The target is a galectin from Cyprinodon variegatus, possibly a single domain of the protein.

Target sequence: GGTRRLNLVCLKHFLSNVPFPPRFYVNLRHLHGIALHYNPRLCENTVVRNSLLDGQWGTEERGGAMPFQKGQPFTLTIICKECSFRILVNEMFAHCFTHRFFPLHNINILEIDGDIQLTSVSF

Starting nanobody (VHH), numbered sequentially along the chain: QVQLQESGGGLVQAGGSLRLSCVASGRTFSDNNFVWFRQAPGKERKFVAAIAAGQTNYAESVKGRFTISRDNAKNTVHLQMNSLKPEDTAVYYCHSENSNSPPEYWGKGTQVTVSS

All structures and effects on binding described here are predicted by computation, and none has been measured.

Trial 1 makes two replacements in the starting nanobody, A53S and E97Q. Ala53, in CDR2, rests against the target's Thr59 and Glu61, while Glu97, in CDR3, hydrogen-bonds to target Ser84 and lies against Cys96. The result is a much poorer predicted binder, and the starting design remains the template, meaning the best design so far. Gln97 keeps the glutamate's contacts, but Ser53 only grazes the loop that alanine rested on. The added hydroxyl may fit badly there, or the lost charge at 97 may matter, and this trial cannot separate the two.

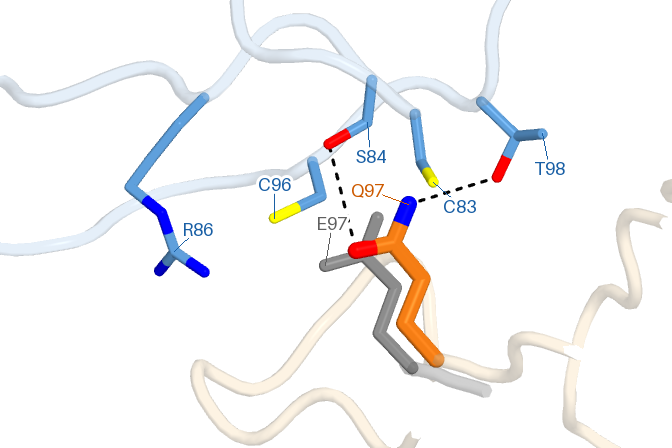
E97Q near target Ser84, Arg86 and Cys96, with the old side chain in gray, the new one in orange and the target's residues in blue. Dashes in these pictures mark polar contacts in a single prediction; the text follows the consensus of the predictions, so the two can differ.

Trial 2 tests E104N alone. Glu104, late in CDR3, forms a salt bridge with the target's Lys81. By the model, the variant is far less likely to bind. It has no reliable placement on the target, so there are no new contacts to read. Asparagine is shorter and uncharged, which suggests that the interface depends on an acid long enough to reach the lysine.

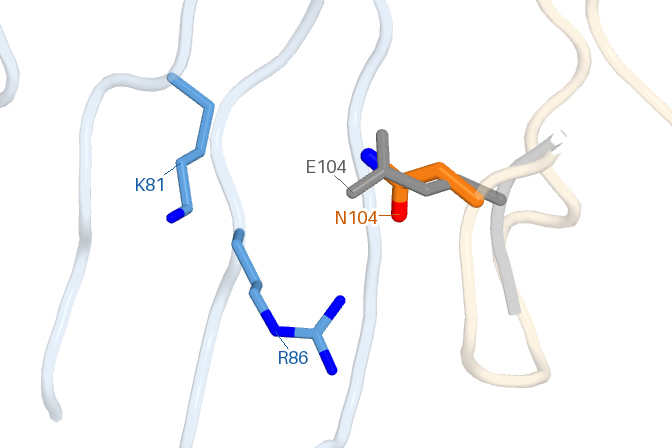
E104N with target Lys81 and Arg86.

Trial 3 combines A50G, Q55Y, N57P and H95D. In CDR2, Ala50 brushes target Thr98, Gln55 hydrogen-bonds to target Arg100 and the Thr59 backbone, and Asn57 lies against that same arginine. In CDR3, the binder's His95 sits on target Cys83. This design is expected to be a much weaker binder than the template, and its position on the target is uncertain. Aspartate at 95 would put a negative charge near target Glu82, which could be unfavorable, but any of the four replacements may contribute.

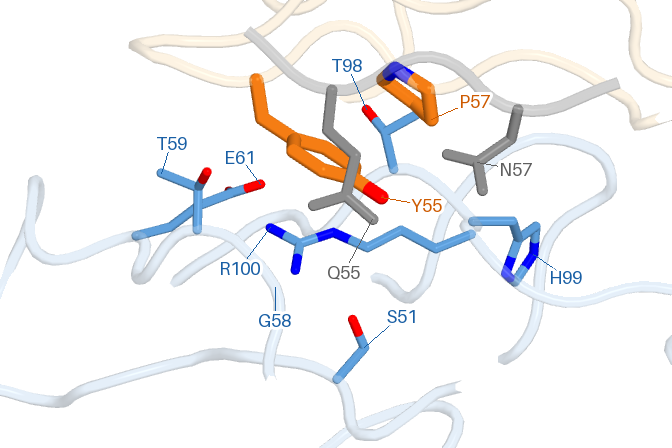
Q55Y and N57P with target Gly58, Thr59 and Arg100.

Trial 4 takes N57P by itself, replacing the CDR2 asparagine that lies against the target's Arg100. The variant is a better predicted binder and becomes the template. Pro57 keeps the arginine contact while the bonds around it shift: the binder's Ala53 gains a backbone hydrogen bond to target Thr59, and Gln55 loses its hydrogen bonds to Thr59 and Arg100. Proline restricts the backbone and may hold this stretch in a useful shape. Evidently it was not enough on its own to cause the loss in trial 3.

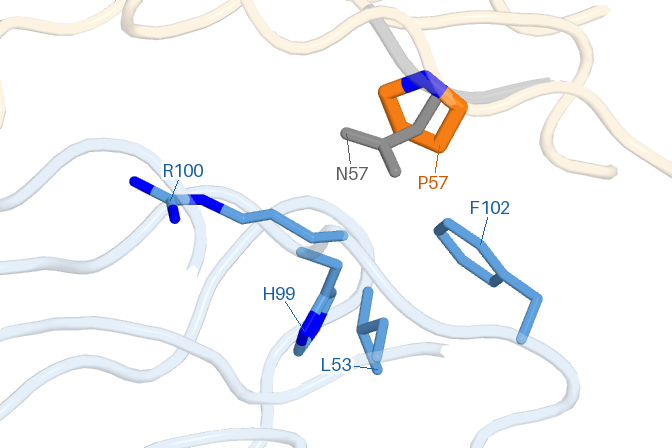
N57P with target Leu53, Arg100 and Phe102.

Trial 5 is H95G, at the base of CDR3, where the histidine ring covers the target's Cys83. Binding becomes far less likely, by the model, and no dependable complex emerges. Glycine removes the whole side chain, probably leaving a gap over the cysteine and loosening the loop. A need for the ring would also fit trial 3, which had aspartate here.

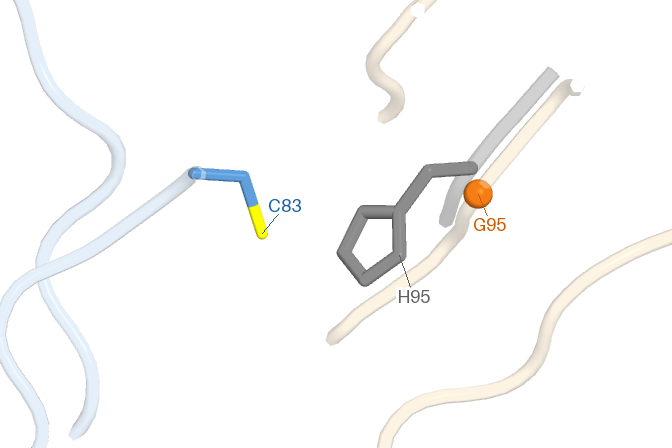
H95G with target Cys83.

Trial 6 introduces V35L, E97D, N98R and S99F. Val35, in CDR1, lightly touches target Cys83 and Thr98. In this template Glu97 has a salt bridge to target Arg86 as well as its Ser84 and Cys96 contacts. Asn98 grazes the target's Cys96, and Ser99 hydrogen-bonds to that cysteine's backbone and to Glu61. The combination is a far poorer predicted binder, with no settled binding geometry. Three of the new side chains are larger, so crowding along the target strand is plausible, though no single replacement can be blamed.

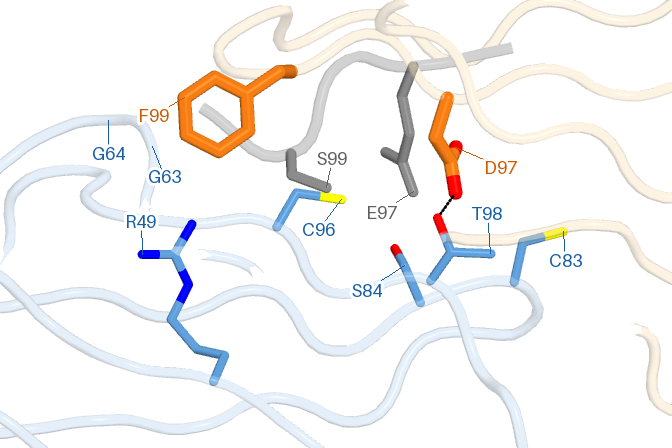
S99F and E97D with target Arg49, Ser84 and Cys96.

Trial 7 tries P57Y, exchanging the proline that rests on target Arg100. A weaker binder is expected, so proline stays. Tyr57 still meets the arginine, and the binder's Gln55 moves off it to hydrogen-bond with target Thr59. Further away, Ser99 loses a hydrogen bond to the target's Cys96 backbone and Asn100 loses contact with target Gly63. The larger ring may shift the nanobody slightly at the expense of CDR3.

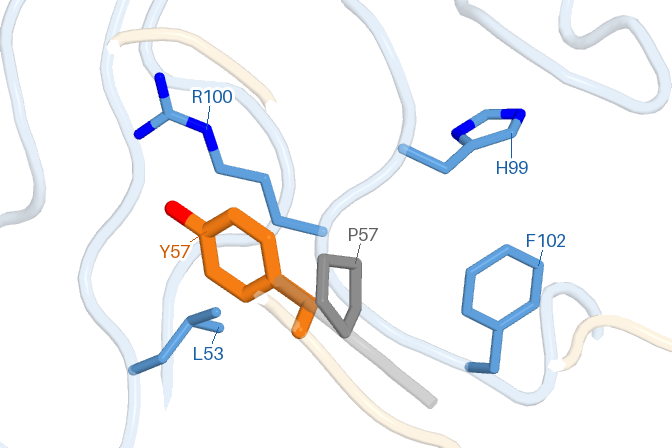
P57Y with target Leu53, His99 and Arg100.

Trial 8 replaces the same proline, still against target Arg100, with P57R. This variant is less likely to bind than the template, by the model. Arg57 keeps the contact and adds a hydrogen bond to the Arg100 backbone, while the binder's Gln55 loses touch with that residue. The new bond may not repay the cost of a flexible, positive side chain beside another arginine.

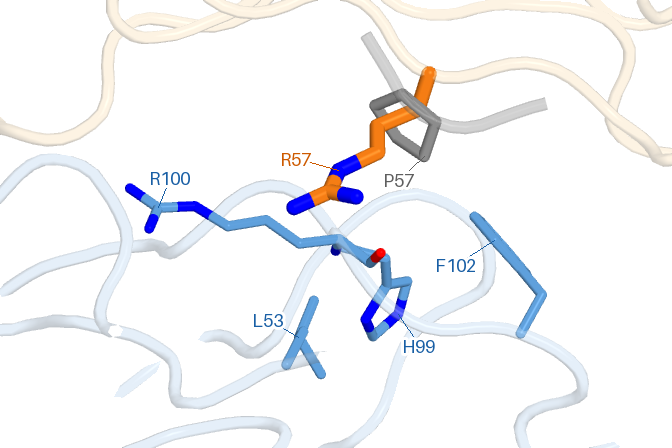
P57R with target Leu53, Arg100 and Phe102.

Trial 9 pairs N98T with P102A in CDR3. Asn98 has only a glancing contact with target Cys96, whereas Pro102 lies against target Phe93 and hydrogen-bonds through its backbone to Arg86. The pair gives a poorer predicted binder. Both new residues keep those contacts, but the loop between them suffers: Ser99 loses hydrogen bonds to target Glu61 and the Cys96 backbone, and Asn100 loses its bond to target Arg49. One or both of the original residues probably help to shape the loop.

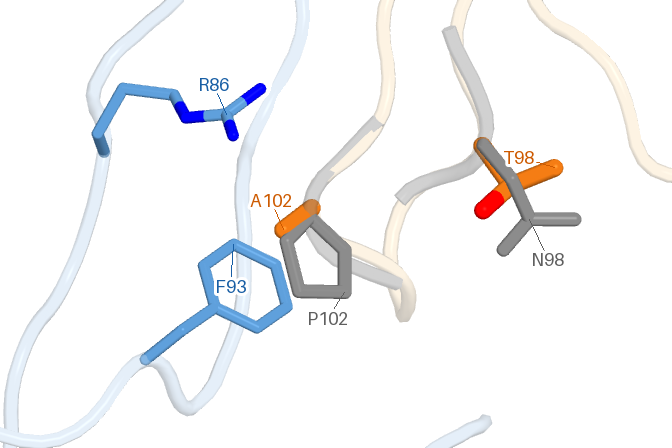
P102A and N98T with target Arg86 and Phe93.

Trial 10 makes Q55Y and N100S. Gln55 leans on the target's Arg100, while the binder's Asn100 hydrogen-bonds to target Arg49 and lies against Gly63 and Gly64. The design is expected to be a much weaker binder. Tyr55 contacts target Gly58 and Arg100, and Ser100 bonds to the Gly64 backbone instead of Arg49. The neighboring Ser99 now rests on target Cys96 but loses hydrogen bonds to its backbone and to Glu61. Serine may be too short to anchor the CDR3 tip, although the tyrosine could share responsibility.

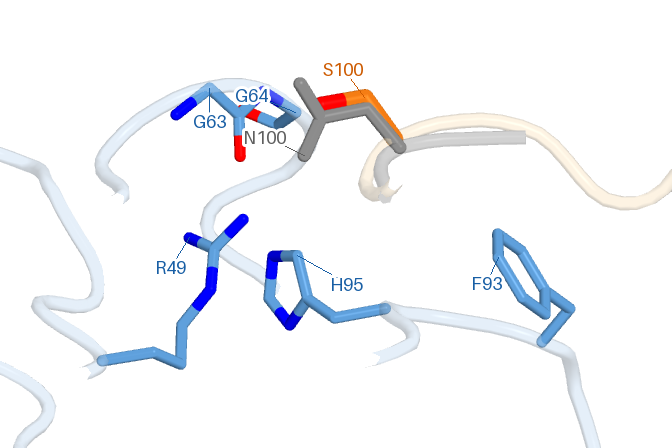
N100S with target Arg49, Gly63 and Gly64.

Trial 11 combines P57N and E97D. Pro57 contacts target Arg100, and Glu97 reaches target Ser84, Arg86 and Cys96. The model makes this design less likely to bind. Asn57 keeps the arginine contact, and Gln55 recovers its original hydrogen bonds. Asp97 stays against Cys96 but trades Ser84 and Arg86 for a hydrogen bond to target Thr98, and the binder's Ser99 loses a bond to the Cys96 backbone. Undoing the proline from trial 4 could explain the decline, so the cost of the shorter acid is unclear.

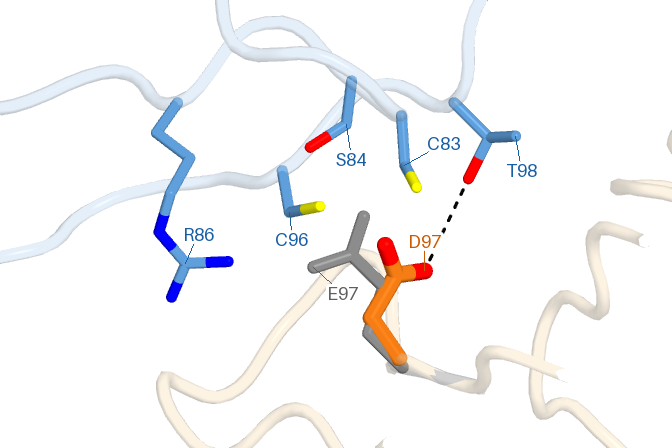
E97D with target Ser84, Arg86, Cys96 and Thr98.

Trial 12 is E104K, which reverses the charge of the glutamate paired with target Lys81. It yields a much poorer predicted binder that the model cannot place with confidence. Lysine would face the positive Lys81 and nearby Arg86 and is probably repelled. Together with trial 2, this points to a need for negative charge at 104.

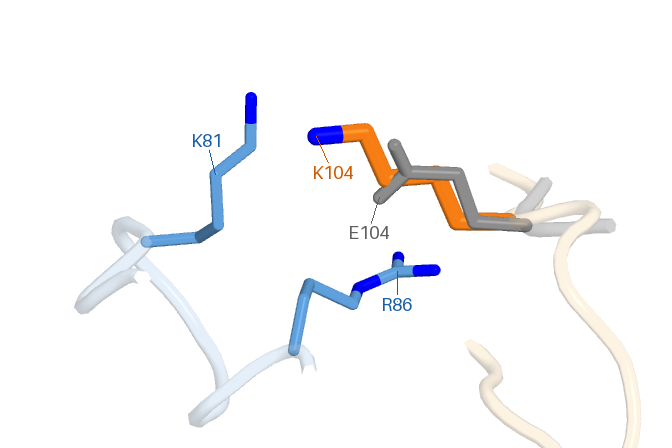
E104K with target Lys81 and Arg86.

Trial 13 brings together A50T, A53G, P57Y and S99P. Ala50 brushes target Thr98, Ala53 lies against target Thr59 and Glu61 with a backbone bond to Thr59, and Pro57 rests on target Arg100. Ser99 hydrogen-bonds to target Glu61 and the Cys96 backbone. This design is expected to be a stronger binder, and all four replacements enter the template.

Thr50 lightly touches target Thr98 and His99, Gly53 keeps only the backbone bond, and Tyr57 now reaches target Leu53 as well as Arg100. Pro99 lies against Glu61 and preserves the backbone-to-backbone bond with Cys96. The binder's Gln55 leaves Arg100 for target Gly58 and Thr59, and Ala52 loses contact with Thr98. Proline may stiffen CDR3 while glycine lets CDR2 settle differently, but the gain belongs to the set, especially as tyrosine alone was unfavorable in trial 7.

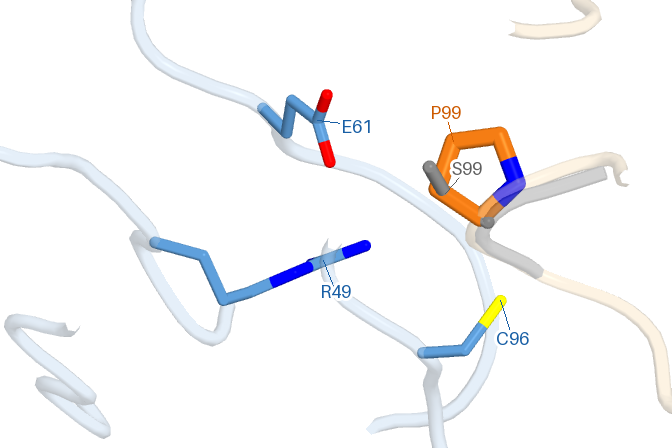
S99P with target Arg49, Glu61 and Cys96.

Trial 14 tests Y57N, removing the ring that spans target Leu53 and Arg100. The variant is a poorer predicted binder, and tyrosine is retained. Asn57 stays against Arg100 and hydrogen-bonds to its backbone, but does not reach Leu53. The binder's Gln55 returns to the arginine and gives up a bond to target Thr59. As in trial 4, a ring does better here than asparagine, perhaps because nonpolar contact is worth more at this spot than extra hydrogen bonds.

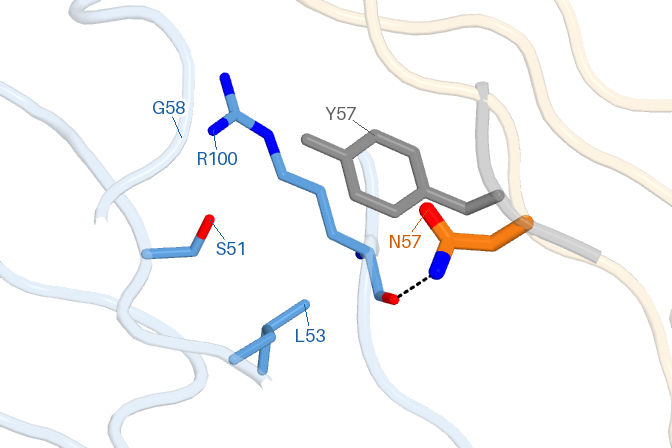
Y57N with target Leu53, Gly58 and Arg100.

Trial 15 makes P99E and S101G in CDR3. Pro99 sits against target Glu61 and shares a backbone bond with Cys96, while Ser101 skims target Phe93 and Cys96. By the model, this design is far less likely to bind, and its docking is unresolved. Glu99 would bring like charges together at Glu61, and both replacements add backbone freedom, so repulsion and a looser loop are each plausible.

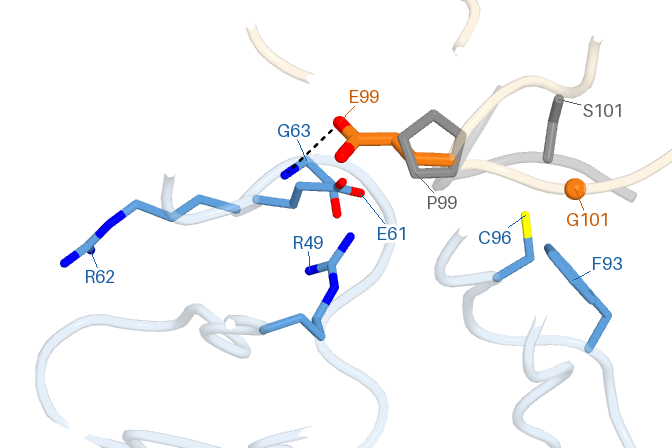
P99E and S101G with target Arg49, Glu61, Phe93 and Cys96.

Trial 16 pairs A52V with E97L. Ala52, in CDR2, has no consistent target contact in this template, and Glu97 hydrogen-bonds to target Ser84 and lies against Cys96. The result is a better predicted binder, and both replacements are kept. Val52 reaches target Thr98, and Leu97 holds the Cys96 contact without the Ser84 bond. The binder's Asn100 gains a hydrogen bond to the target's Arg62 backbone and Glu104 adds a salt bridge to Arg86, while Gly53 loses its bond to Thr59. Closer nonpolar contact with the strand may explain the gain, though neither replacement is tested alone. An acid at 97 is evidently dispensable in this setting.

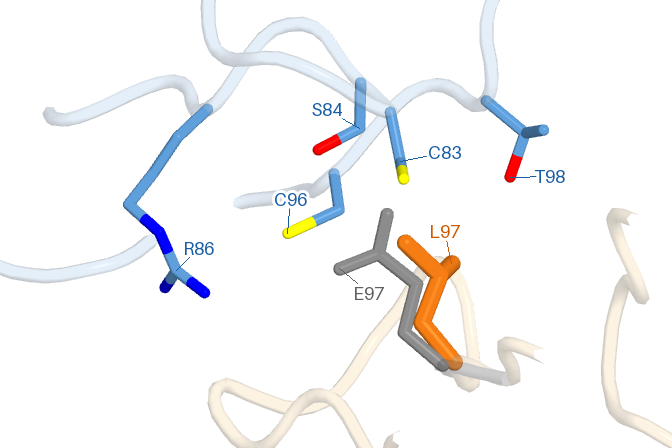
E97L with target Cys83, Ser84, Arg86 and Cys96.

The design from trial 16 is the best overall. It carries A50T, A52V, A53G, N57Y, E97L and S99P, has a confidently modelled interface, and is expected to be a much stronger binder than the starting nanobody.

Final sequence: QVQLQESGGGLVQAGGSLRLSCVASGRTFSDNNFVWFRQAPGKERKFVATIVGGQTYYAESVKGRFTISRDNAKNTVHLQMNSLKPEDTAVYYCHSLNPNSPPEYWGKGTQVTVSS

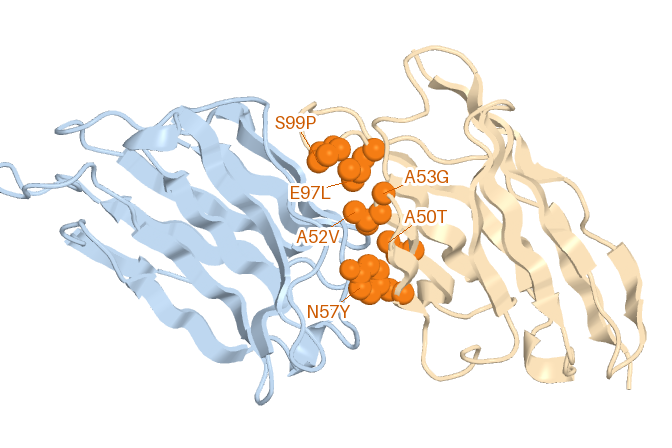
The final complex, with the target in pale blue, the binder in pale orange and the side chains that differ from the start as orange spheres.

Against this target, the predictions most clearly favor glutamate at binder position 104, facing target Lys81 and Arg86, and histidine at 95, covering target Cys83. The framework surrounds these anchors, with Phe37 and Trp106 on target Glu82 and Cys83, Arg45 paired with Glu82, and Phe47 on Phe102. In CDR1, Asn33 hydrogen-bonds to target Glu61 and Thr98. These supporting residues were never varied.

On evidence from combined replacements, the predictions also favor nonpolar Val52 and Leu97 along target Thr98 and Cys96, and a compact residue at 99, proline in the best design, that keeps the backbone bond to Cys96. They support retaining the binder's Asn100 against target Arg49 and Pro102 against target Phe93. Beside target Arg100, position 57 prefers a ring: proline did best in the earlier template, and tyrosine beats asparagine in the later one, where it also reaches target Leu53.

The predictions argue against asparagine or lysine at 104, removal of the side chain at 95, and arginine at 57. More tentatively, they disfavor serine at 53, tyrosine at 55, a bulky or acidic residue at 99, and replacements that loosen the tip of CDR3.